The starting design was an antibody Fv that sat across helices and neighboring strands of cryptic POLO box 1, a domain of the human kinase PLK4. Every structure and binding outcome here was computed, not measured.

Target: TLRSITSPLVAHRLKPIRQKTKKAVVSILDSEEVCVELVKEYASQEYVKEVLQISSDGNTITIYYPNGGRGFPLADRPPSPTDNISRYSFDNLPEKYWRKYQYASRFVQLVRSK

Starting design: VH: QVQLQESGPGLVKPSETLSLTCTVSGFFDFQPVWHWVRQAPGKGLEWLGVILIEDLTYYNTPFTSRLTISVDTSKNQFSLKLSSVTAADTAVYYCAREEERYFDHWGQGTLVTVSS VL: EIVLTQSPDFQSVTPKEKVTITCRASQSLGRYLHWYQQKPDQSPKLLIKHATTLESGIPSRFSGSGSGTDFTLTINSLEAEDAATYYCQQSQNPRGTFGQGTKLEIK

Computed backbone of the complex, before any changes:
Amino acid sequence: TLRSITSPLVAHRLKPIRQKTKKAVVSILDSEEVCVELVKEYASQEYVKEVLQISSDGNTITIYYPNGGRGFPLADRPPSPTDNISRYSFDNLPEKYWRKYQYASRFVQLVRSK
Amino acid sequence: QVQLQESGPGLVKPSETLSLTCTVSGFFDFQPVWHWVRQAPGKGLEWLGVILIEDLTYYNTPFTSRLTISVDTSKNQFSLKLSSVTAADTAVYYCAREEERYFDHWGQGTLVTVSS
Amino acid sequence: EIVLTQSPDFQSVTPKEKVTITCRASQSLGRYLHWYQQKPDQSPKLLIKHATTLESGIPSRFSGSGSGTDFTLTINSLEAEDAATYYCQQSQNPRGTFGQGTKLEIK
């Protein structure tokens, strides 16, 4: 499969950065973890509805849905993880999260190349 | 169902700036990665550059001083500006979408001729 | 800088025969090598992604093999519609480099 031929991202020694797109925020944290926050707009305000937090070696993916799934107001950093999180290894990441992981991987590659 | 369409002037004078826009239509549920590629008449494909988000770009080495790629997410558009053009810049210009490191969709291409 | 060298530059082939096109990279690509087909006056079309994976809607007579630095595109029984120019493209680094192309014609 595509995953069996793809290596995990590596975010070691990259400076923190936070970039907003129309539907997401992608960032490298002070911890060298990589974060993808999915953003939805309600009543002219933006909320973070889903967070993927990826370890600096790319092998551990933590996923949570802020505020019980109701979303958390978009801020200058990701919402804190809740008690109800899901954690996966790179090799066992469910298909529905794979494209978001690959986007993060490409983001890290481009940041490193600058 | 994703569609890409290049637009811009087909004729540009030497020393001026070539400017093209790629308009994206159709449904996508996440931000793709965008590329520009060109092909001089009778020649092969030449990769120009990539943009993931505003200010996160990477350009082919010969073009680093002349090329600017930008994105306007509010209009679902991304653009190319190539300054100081010569006849060597005459080509069909393509925009392309990247998915998982390959180009899954291409625009139809637009011919730009550089002529005095 | 990664350089992709295709072989041959040109090939004229009898229908129904097997065609092999190679792409050699100056550095290891892992599996980040892709193949495109371009017919006259058309945009390129993806055939093979990640070295070996056939794109949806592409006939099964097309296949890809290889990893690292040596890659092959195979057309097992050439059809008239396969007359085109074929390009390999790497994505191991940000540059998106293409090979010089291989033109196939039908005898």
């Amino acid at each position: 499969t595509l995953r069996s031929i793809t290596s995990p991202l590596v975010a070691h020694r990259l400076k923190p950065i936070r970039q907003k797109t129309k539907k997401a925020v992608v960032s490298i944290l002070d911890s060298e973890e990589v974060c993808v926050e999915l953003v939805k707009e309600y009543a002219s305000q933006e909320y973070v509805k889903e967070v993927l937090q990826i370890s600096s070696d790319g092998n551990t993916i933590t996923i949570y849905y802020p505020n019980g799934g109701r979303g958390f107001p978009l801020a200058d950093r990701p919402p804190s993880p809740t008690d109800n999180i899901s954690r996966y290894s790179f090799d066992n990441l469910p298909e529905k999260y794979w494209r978001k992981y690959q986007y993060a991987s490409r983001f890290v590659q481009l940041v490193r190349s600058k | 169902q994703v569609q890409l369409q290049e637009s811009g002037p087909g004729l540009v004078k030497p020393s001026e700036t070539l400017s093209l826009t790629c308009t994206v239509s159709g449904f996508f549920d996440f931000q793709p990665v965008w590329h520009w590629v060109r092909q001089a008449p009778g020649k092969g494909l030449e990769w120009l550059g990539v943009i993931l988000i505003e200010d996160l770009t990477y350009y082919n080495t010969p073009f680093t001083s002349r090329l600017t790629i930008s994105v306007d997410t509010s209009k679902n558009q991304f653009s190319l500006k190539l300054s100081s053009v010569t006849a060597a810049d005459t080509a069909v210009y393509y925009c392309a979408r990247e998915e998982e490191r390959y180009f899954d969709h291409w625009g139809q291409g637009t011919l730009v001729t550089v002529s005095s | 800088e990664i350089v992709l060298t295709q072989s041959p530059d040109f090939q004229s082939v009898t229908p129904k025969e097997k065609v092999t096109i190679t792409c050699r990279a100056s550095q290891s690509l892992g599996r980040y090598l892709h193949w495109y087909q371009q017919k006259p006056d058309q945009s390129p079309k993806l055939l093979i992604k990640h070295a070996t994976t056939l794109e949806s809607g592409i006939p099964s007579r097309f296949s890809g093999s290889g990893s690292g630095t040596d890659f092959t595109l195979t057309i097992n029984s050439l059809e008239a519609e396969d007359a085109a120019t074929y390009y390999c493209q790497q994505s191991q680094n940000p540059r998106g480099t293409f090979g010089q192309g291989t033109k196939l014609e039908i005898k």

H: and L: mark the binder's heavy and light chains, and target residues have no prefix. Numbering runs sequentially along each chain.

CDR-H1 lay against Y103 and the loop around K23, while CDR-H2 covered the helical face bearing F107 and L110. Glutamates in CDR-H3 paired with R99 and R106, and the light chain reached L2, I5 and Q109. Each round began from the best design so far, and replacements were kept only if the prediction improved.

Round 1 tried L:Y32F in CDR-L1, where the tyrosine grazed T6. Predicted binding under this replacement was preserved. The phenylalanine brushed I5 and T6, suggesting that the hydroxyl had contributed little.

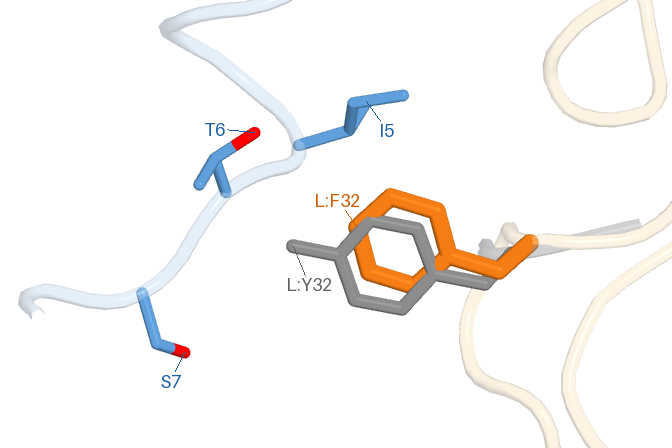
L:Y32F, with the old side chain in gray, the new one in orange, and target residues I5, T6 and S7 in blue. Throughout, dashed lines are the polar contacts of just the one model drawn; some don't hold up in repeat predictions, and the text doesn't count them.

Round 2 combined L:Y32F with H:Q31D in CDR-H1 and H:I53A in CDR-H2. The glutamine had rested against T21 and Y103, the isoleucine against Q19, T21 and F107. Once these were introduced, the modelled interaction strengthened, and all three were carried forward.

H:D31 hydrogen-bonded to T21 and the backbone of K23 and A24, H:A53 kept only Q19, and L:F32 settled against L2 and T6. A short carboxylate suits the backbone NH groups of a lysine-rich loop, which may explain the gain, although the aspartate was not tested alone.

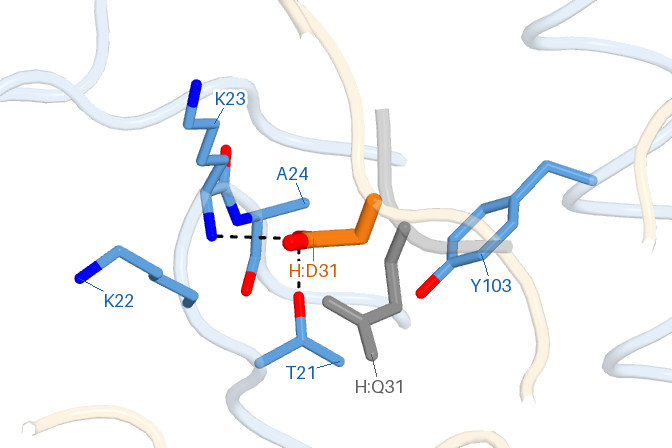
H:Q31D beside T21, K22, K23, A24 and Y103.

Round 3 made H:E100G in CDR-H3, plus L:S91G and L:P94I in CDR-L3. The glutamate had skimmed L2, W98 and R99, the serine had grazed R106, and the proline had leaned on Q109 and L110. The set was best thought of as neutral for predicted binding. The isoleucine kept the proline's partners, and the glycines stayed as marginal as the residues they replaced.

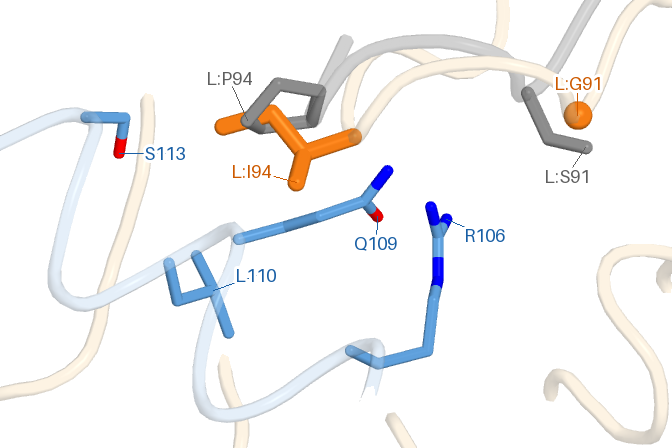
L:P94I and L:S91G with R106, Q109, L110 and S113.

Round 4 brought H:F30Y, H:E98Q and H:E100D. In CDR-H1, H:F30 had nestled among V36, L38, K100 and Y103. In CDR-H3, H:E98 had formed a salt bridge with R106, while H:E100 was peripheral. Against the best design so far, the variant was predicted to bind far more weakly.

The binder adopted a different pose, with H:Y30 off V36, H:D100 paired with K22 and H:Q98 lacking a lasting partner. Losing the charge opposite R106, or bringing a hydroxyl into a greasy pocket, could have dislodged it.

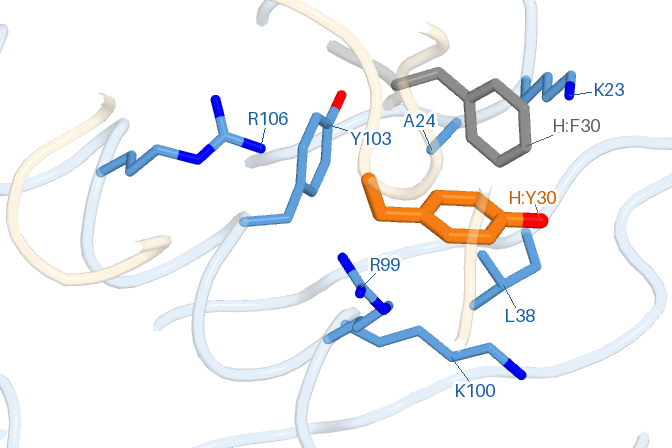
H:F30Y near K23, A24, L38, K100 and Y103, with the old binder laid onto the new pose.

Round 5 tested H:D31L, H:Y58L and L:S91Q. The aspartate had gripped the K23 loop, the CDR-H2 tyrosine had touched S113, and the serine had lain near R106. The combination seemed inconsequential for computed binding. H:L31 traded the loop hydrogen bonds for contact with K100 and Y103, H:L58 spread over L110, S113 and K114, and L:Q91 hydrogen-bonded to R106. Gains may have offset losses.

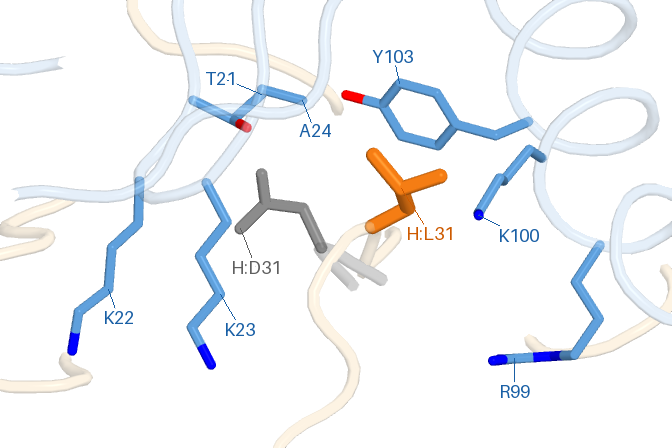
H:D31L with T21, K23, K100 and Y103.

Round 6 made only H:R101N, replacing a CDR-H3 arginine that pressed against the like-charged R106. Modelled binding under the replacement held steady. The asparagine only skimmed L2, Q102 and R106, so relief from repulsion perhaps balanced the lost packing.

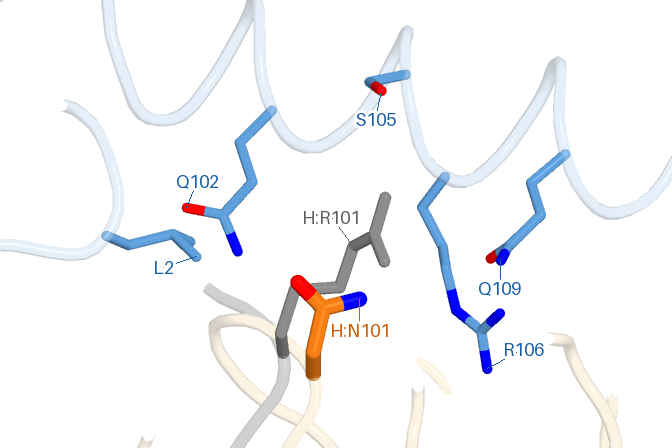
H:R101N near L2, Q102 and R106.

Round 7 tried H:E98D, shortening the glutamate that both lay against R106 and paired with its charge. With the aspartate in place, the predicted interaction weakened. The salt bridge survived, but the packing went, and H:F30 lost V36 and L38. Reach apparently mattered along with charge, since a shorter acid may have pulled the binder out of register.

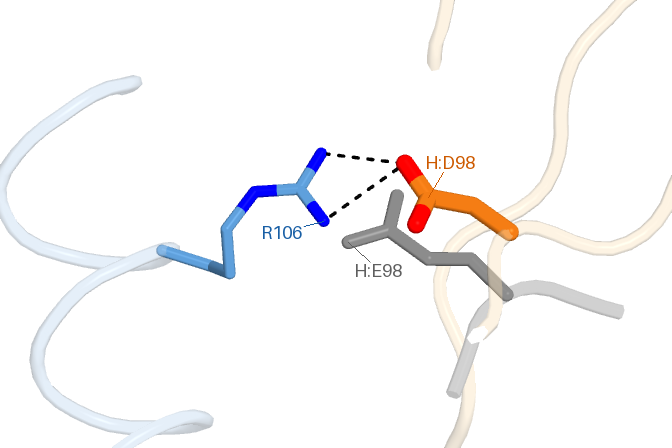
H:E98D opposite R106.

Round 8 combined H:F30R, H:A53Y and H:E99K. The phenylalanine had filled the V36 and L38 pocket, the alanine had touched Q19, and the CDR-H3 glutamate had paired with R99. This amounted to a downgrade in predicted binding. The pose shifted, leaving H:R30 close to R99, H:Y53 against Y103 and R106, and H:K99 without a stable contact. Adding positive charge opposite a basic surface was a likely cause.

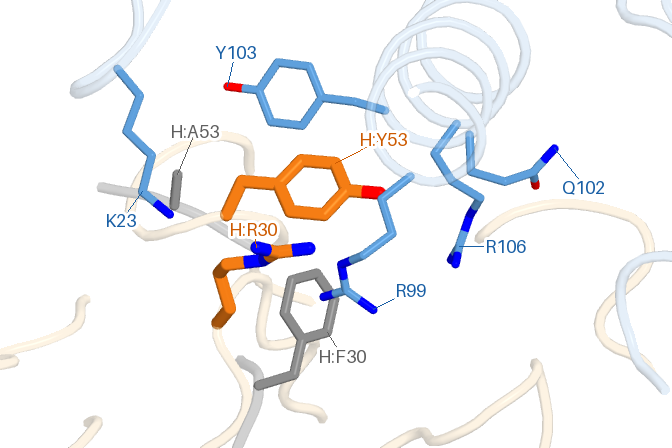
H:F30R and H:A53Y with K23, R99, Y103 and R106, with the old binder laid onto the new pose.

Round 9 tested H:P32M in CDR-H1, where the proline just reached Y103. The variant and the best design so far were predicted to bind about equally. The methionine lay against T21 and Y103, but H:F30 lost V36 and L38, so the added contact probably came at a neighbor's expense.

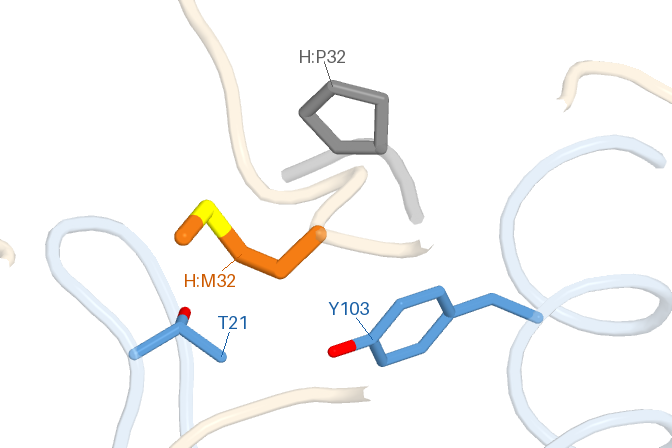
H:P32M beside T21 and Y103.

Round 10 joined H:P32M to H:L52N and L:N93Y. Beyond the proline's light touch on Y103, the CDR-H2 leucine had covered Y103, F107 and L110, and the CDR-L3 asparagine had made a backbone hydrogen bond with R106. The trio appeared strongly unfavorable to predicted binding.

No reliable pose emerged, so there were no new contacts to read. H:P32M had been neutral alone, which cast suspicion on the other two, particularly the polar asparagine facing a hydrophobic patch.

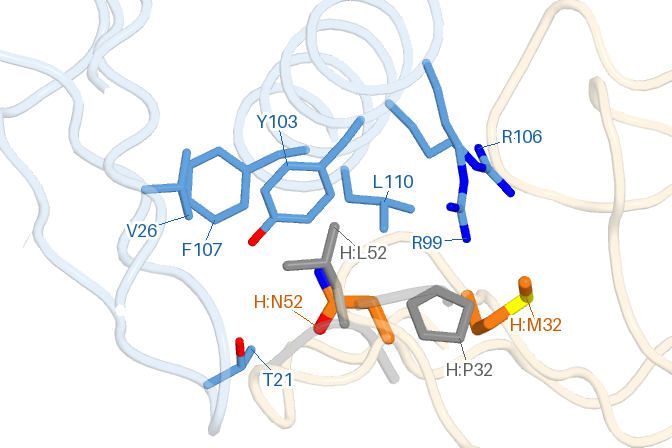
H:L52N and H:P32M with T21, Y103, F107 and L110.

Round 11 made H:D31M, H:E99D and L:S91D, at residues that had held the K23 loop, paired with R99 and grazed R106, respectively. Predicted binding under these replacements was impaired. H:M31 touched K23, A24 and Y103 without the aspartate's hydrogen bonds, H:D99 kept its salt bridge, and L:D91 scarcely engaged. The lost bonds may have mattered here because little made up for them, unlike in round 5.

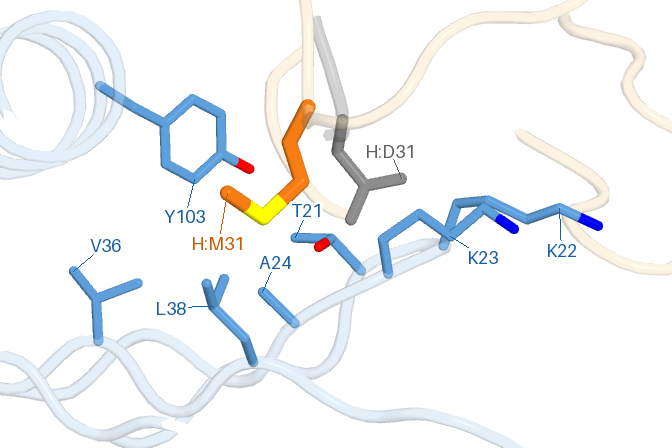
H:D31M among T21, K23, A24 and Y103.

Round 12 brought H:F30M, L:H50M and L:N93Y. The phenylalanine had occupied its pocket, the CDR-L2 histidine had touched target residue L2, and the asparagine had made its backbone bond with R106. Once all three went in, the computed interaction weakened. H:M30 missed V36, L:M50 kept L2, and L:Y93 lost the bond, while H:D31 loosened its hold on the loop. Any of those losses could have contributed.

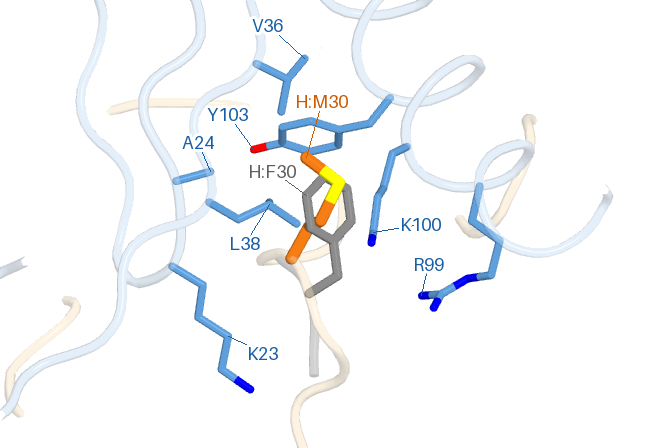
H:F30M with V36, L38, K100 and Y103.

Round 13 changed the same pocket residue with H:F30Q, alongside L:R31Y in CDR-L1 and L:Q92Y in CDR-L3. L:R31 had rested on I5, and L:Q92 had made a backbone hydrogen bond with Q109. This counted as a neutral change for modelled binding.

Both tyrosines preserved those contacts. H:Q30 left V36 and L38, lying against R99 and K100 and bonding to the R99 backbone. An aromatic ring was apparently dispensable here, at least in this company.

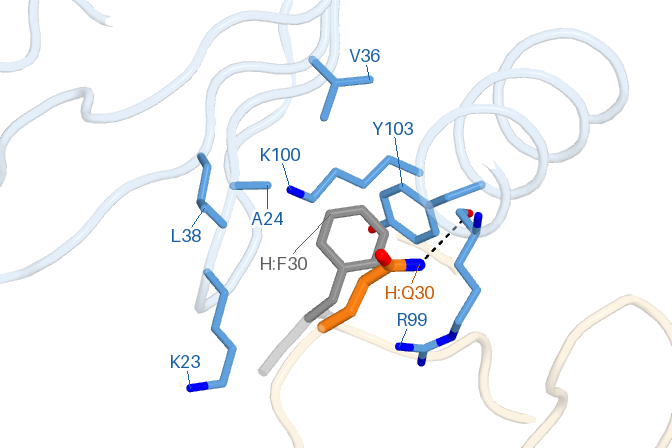
H:F30Q near V36, L38, R99 and K100.

Round 14 isolated H:E99D, shortening an acid paired with R99. Set beside the best design so far, the variant was expected to bind about as well. The salt bridge persisted, suggesting that this position was less particular about length than H:E98.

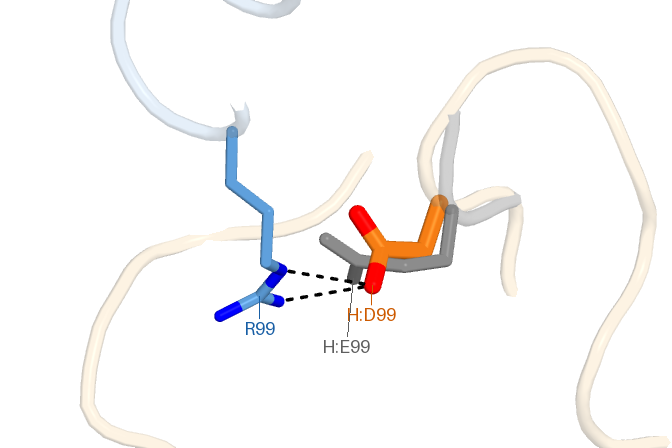
H:E99D opposite R99.

Round 15 combined H:L52I, H:R101G and L:P94I. The leucine had covered Y103, F107 and L110, the arginine had leaned on R106, and the proline had met Q109 and L110. Together they seemed highly unfavorable to predicted binding.

H:I52 still covered its patch, H:G101 had no steady partner, and L:I94 kept only Q109. These contacts did not explain so large a drop, though isoleucine's branching near the backbone or glycine's flexibility might have played a part.

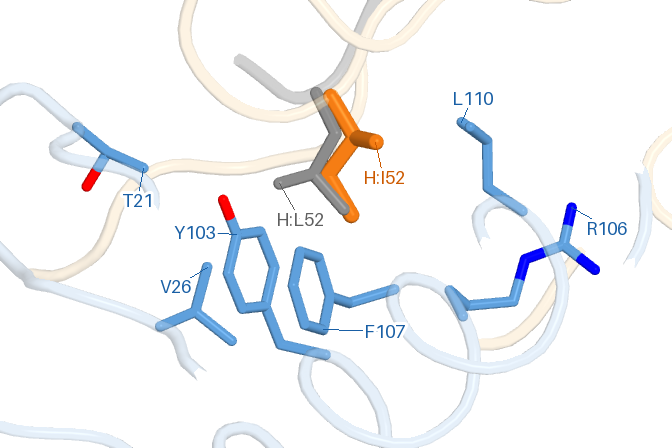
H:L52I with Y103, R106, F107 and L110.

Round 16 tried H:D55H, H:R101W and L:S91D. The CDR-H2 aspartate had made a backbone hydrogen bond with Q19, while the arginine and serine had both sat by R106. Computed binding under this set was impaired.

H:W101 hydrogen-bonded to Q102 and lay along S105, R106 and Q109, and L:D91 formed a salt bridge with R106. However, H:H55 hardly reached Q19, and H:E98 lost its packing against R106. The newcomers may have crowded a better arrangement.

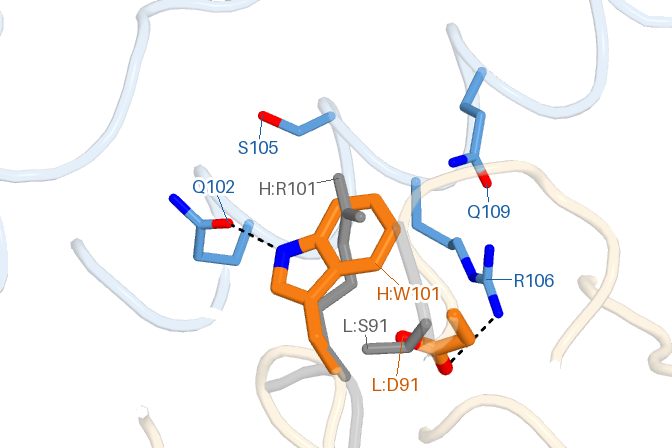
H:R101W and L:S91D with Q102, S105, R106 and Q109.

Round 17 tested L:P94I alone, at the proline resting against Q109 and L110. Once it was introduced, the predicted interaction strengthened, and the replacement was kept.

The isoleucine had the same partners, while H:R101 gained hydrogen bonds to Q102 and S105. A better hydrophobic fit or a less constrained CDR-L3 could have been responsible. Its companions in rounds 3 and 15 had probably masked the benefit.

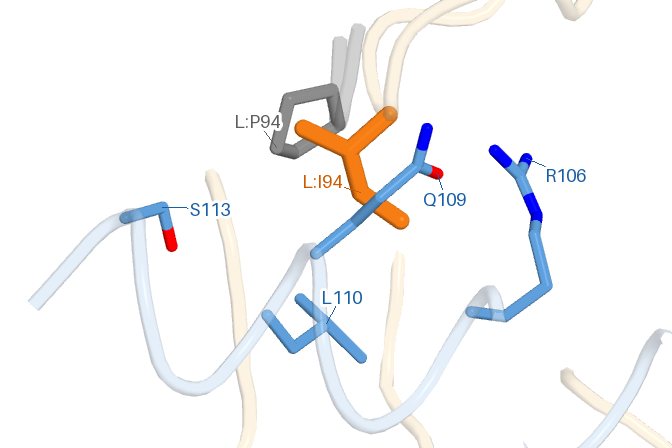
L:P94I beside R106, Q109, L110 and S113.

Round 18 made H:F30W, H:L52M and H:D55S. The phenylalanine had sat among V36, L38, K100 and Y103, the leucine had covered Y103, F107 and L110, and the aspartate by then had a backbone hydrogen bond with K114. The result was a slight upgrade to predicted binding, and all three were kept.

H:W30 held the pocket and extended to K23, A24 and R99, H:M52 added R106, and H:S55 hydrogen-bonded to Q19. Fuller packing and the new polar contact plausibly helped, but their contributions could not be separated.

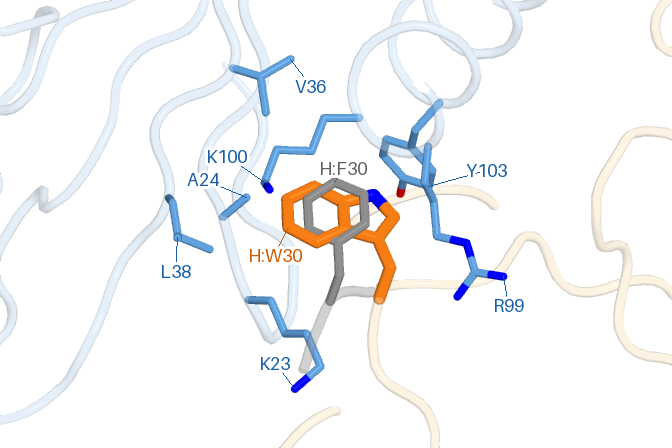
H:F30W among K23, A24, V36, L38, R99, K100 and Y103.

That variant was the best design overall, carrying H:F30W, H:Q31D, H:L52M, H:I53A, H:D55S, L:Y32F and L:P94I. Its interface was modelled with confidence, and it was predicted to bind far better than the start.

Final design: VH: QVQLQESGPGLVKPSETLSLTCTVSGFFDWDPVWHWVRQAPGKGLEWLGVIMAESLTYYNTPFTSRLTISVDTSKNQFSLKLSSVTAADTAVYYCAREEERYFDHWGQGTLVTVSS VL: EIVLTQSPDFQSVTPKEKVTITCRASQSLGRFLHWYQQKPDQSPKLLIKHATTLESGIPSRFSGSGSGTDFTLTINSLEAEDAATYYCQQSQNIRGTFGQGTKLEIK

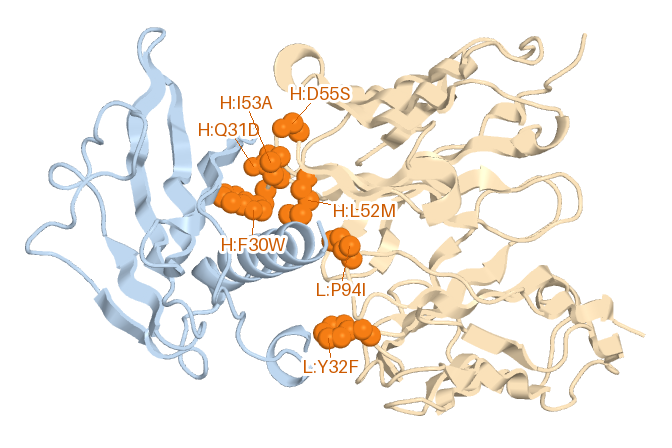
The whole final complex, with the target in pale blue, the binder in pale orange and the side chains that differ from the start as orange spheres.

Against this target, the predictions favored hydrophobic packing bordered by acids. The best arrangement had tryptophan at H:30 in the pocket by V36 and L38, methionine at H:52 and leucine at H:56 over F107 and L110, and isoleucine at L:94 beside L110. Only that isoleucine was shown to help by itself, and phenylalanine at H:30 and leucine at H:52 also served well.

Around the basic border, the predictions preferred a full-length glutamate at H:98 for R106 and accepted either acid at H:99 for R99. Aspartate at H:31 suited the K23 loop, although leucine was tolerated when contacts were gained elsewhere.

The clearest thing to avoid was shortening H:E98. Combined replacements also argued, less directly, against removing its charge, placing positive residues near R99, or using asparagine or isoleucine at H:52, aspartate at L:91 or tyrosine at L:93. Extra contacts alone did not ensure better predicted binding, and every improvement kept both the H:30 pocket filled and H:E98 paired with R106.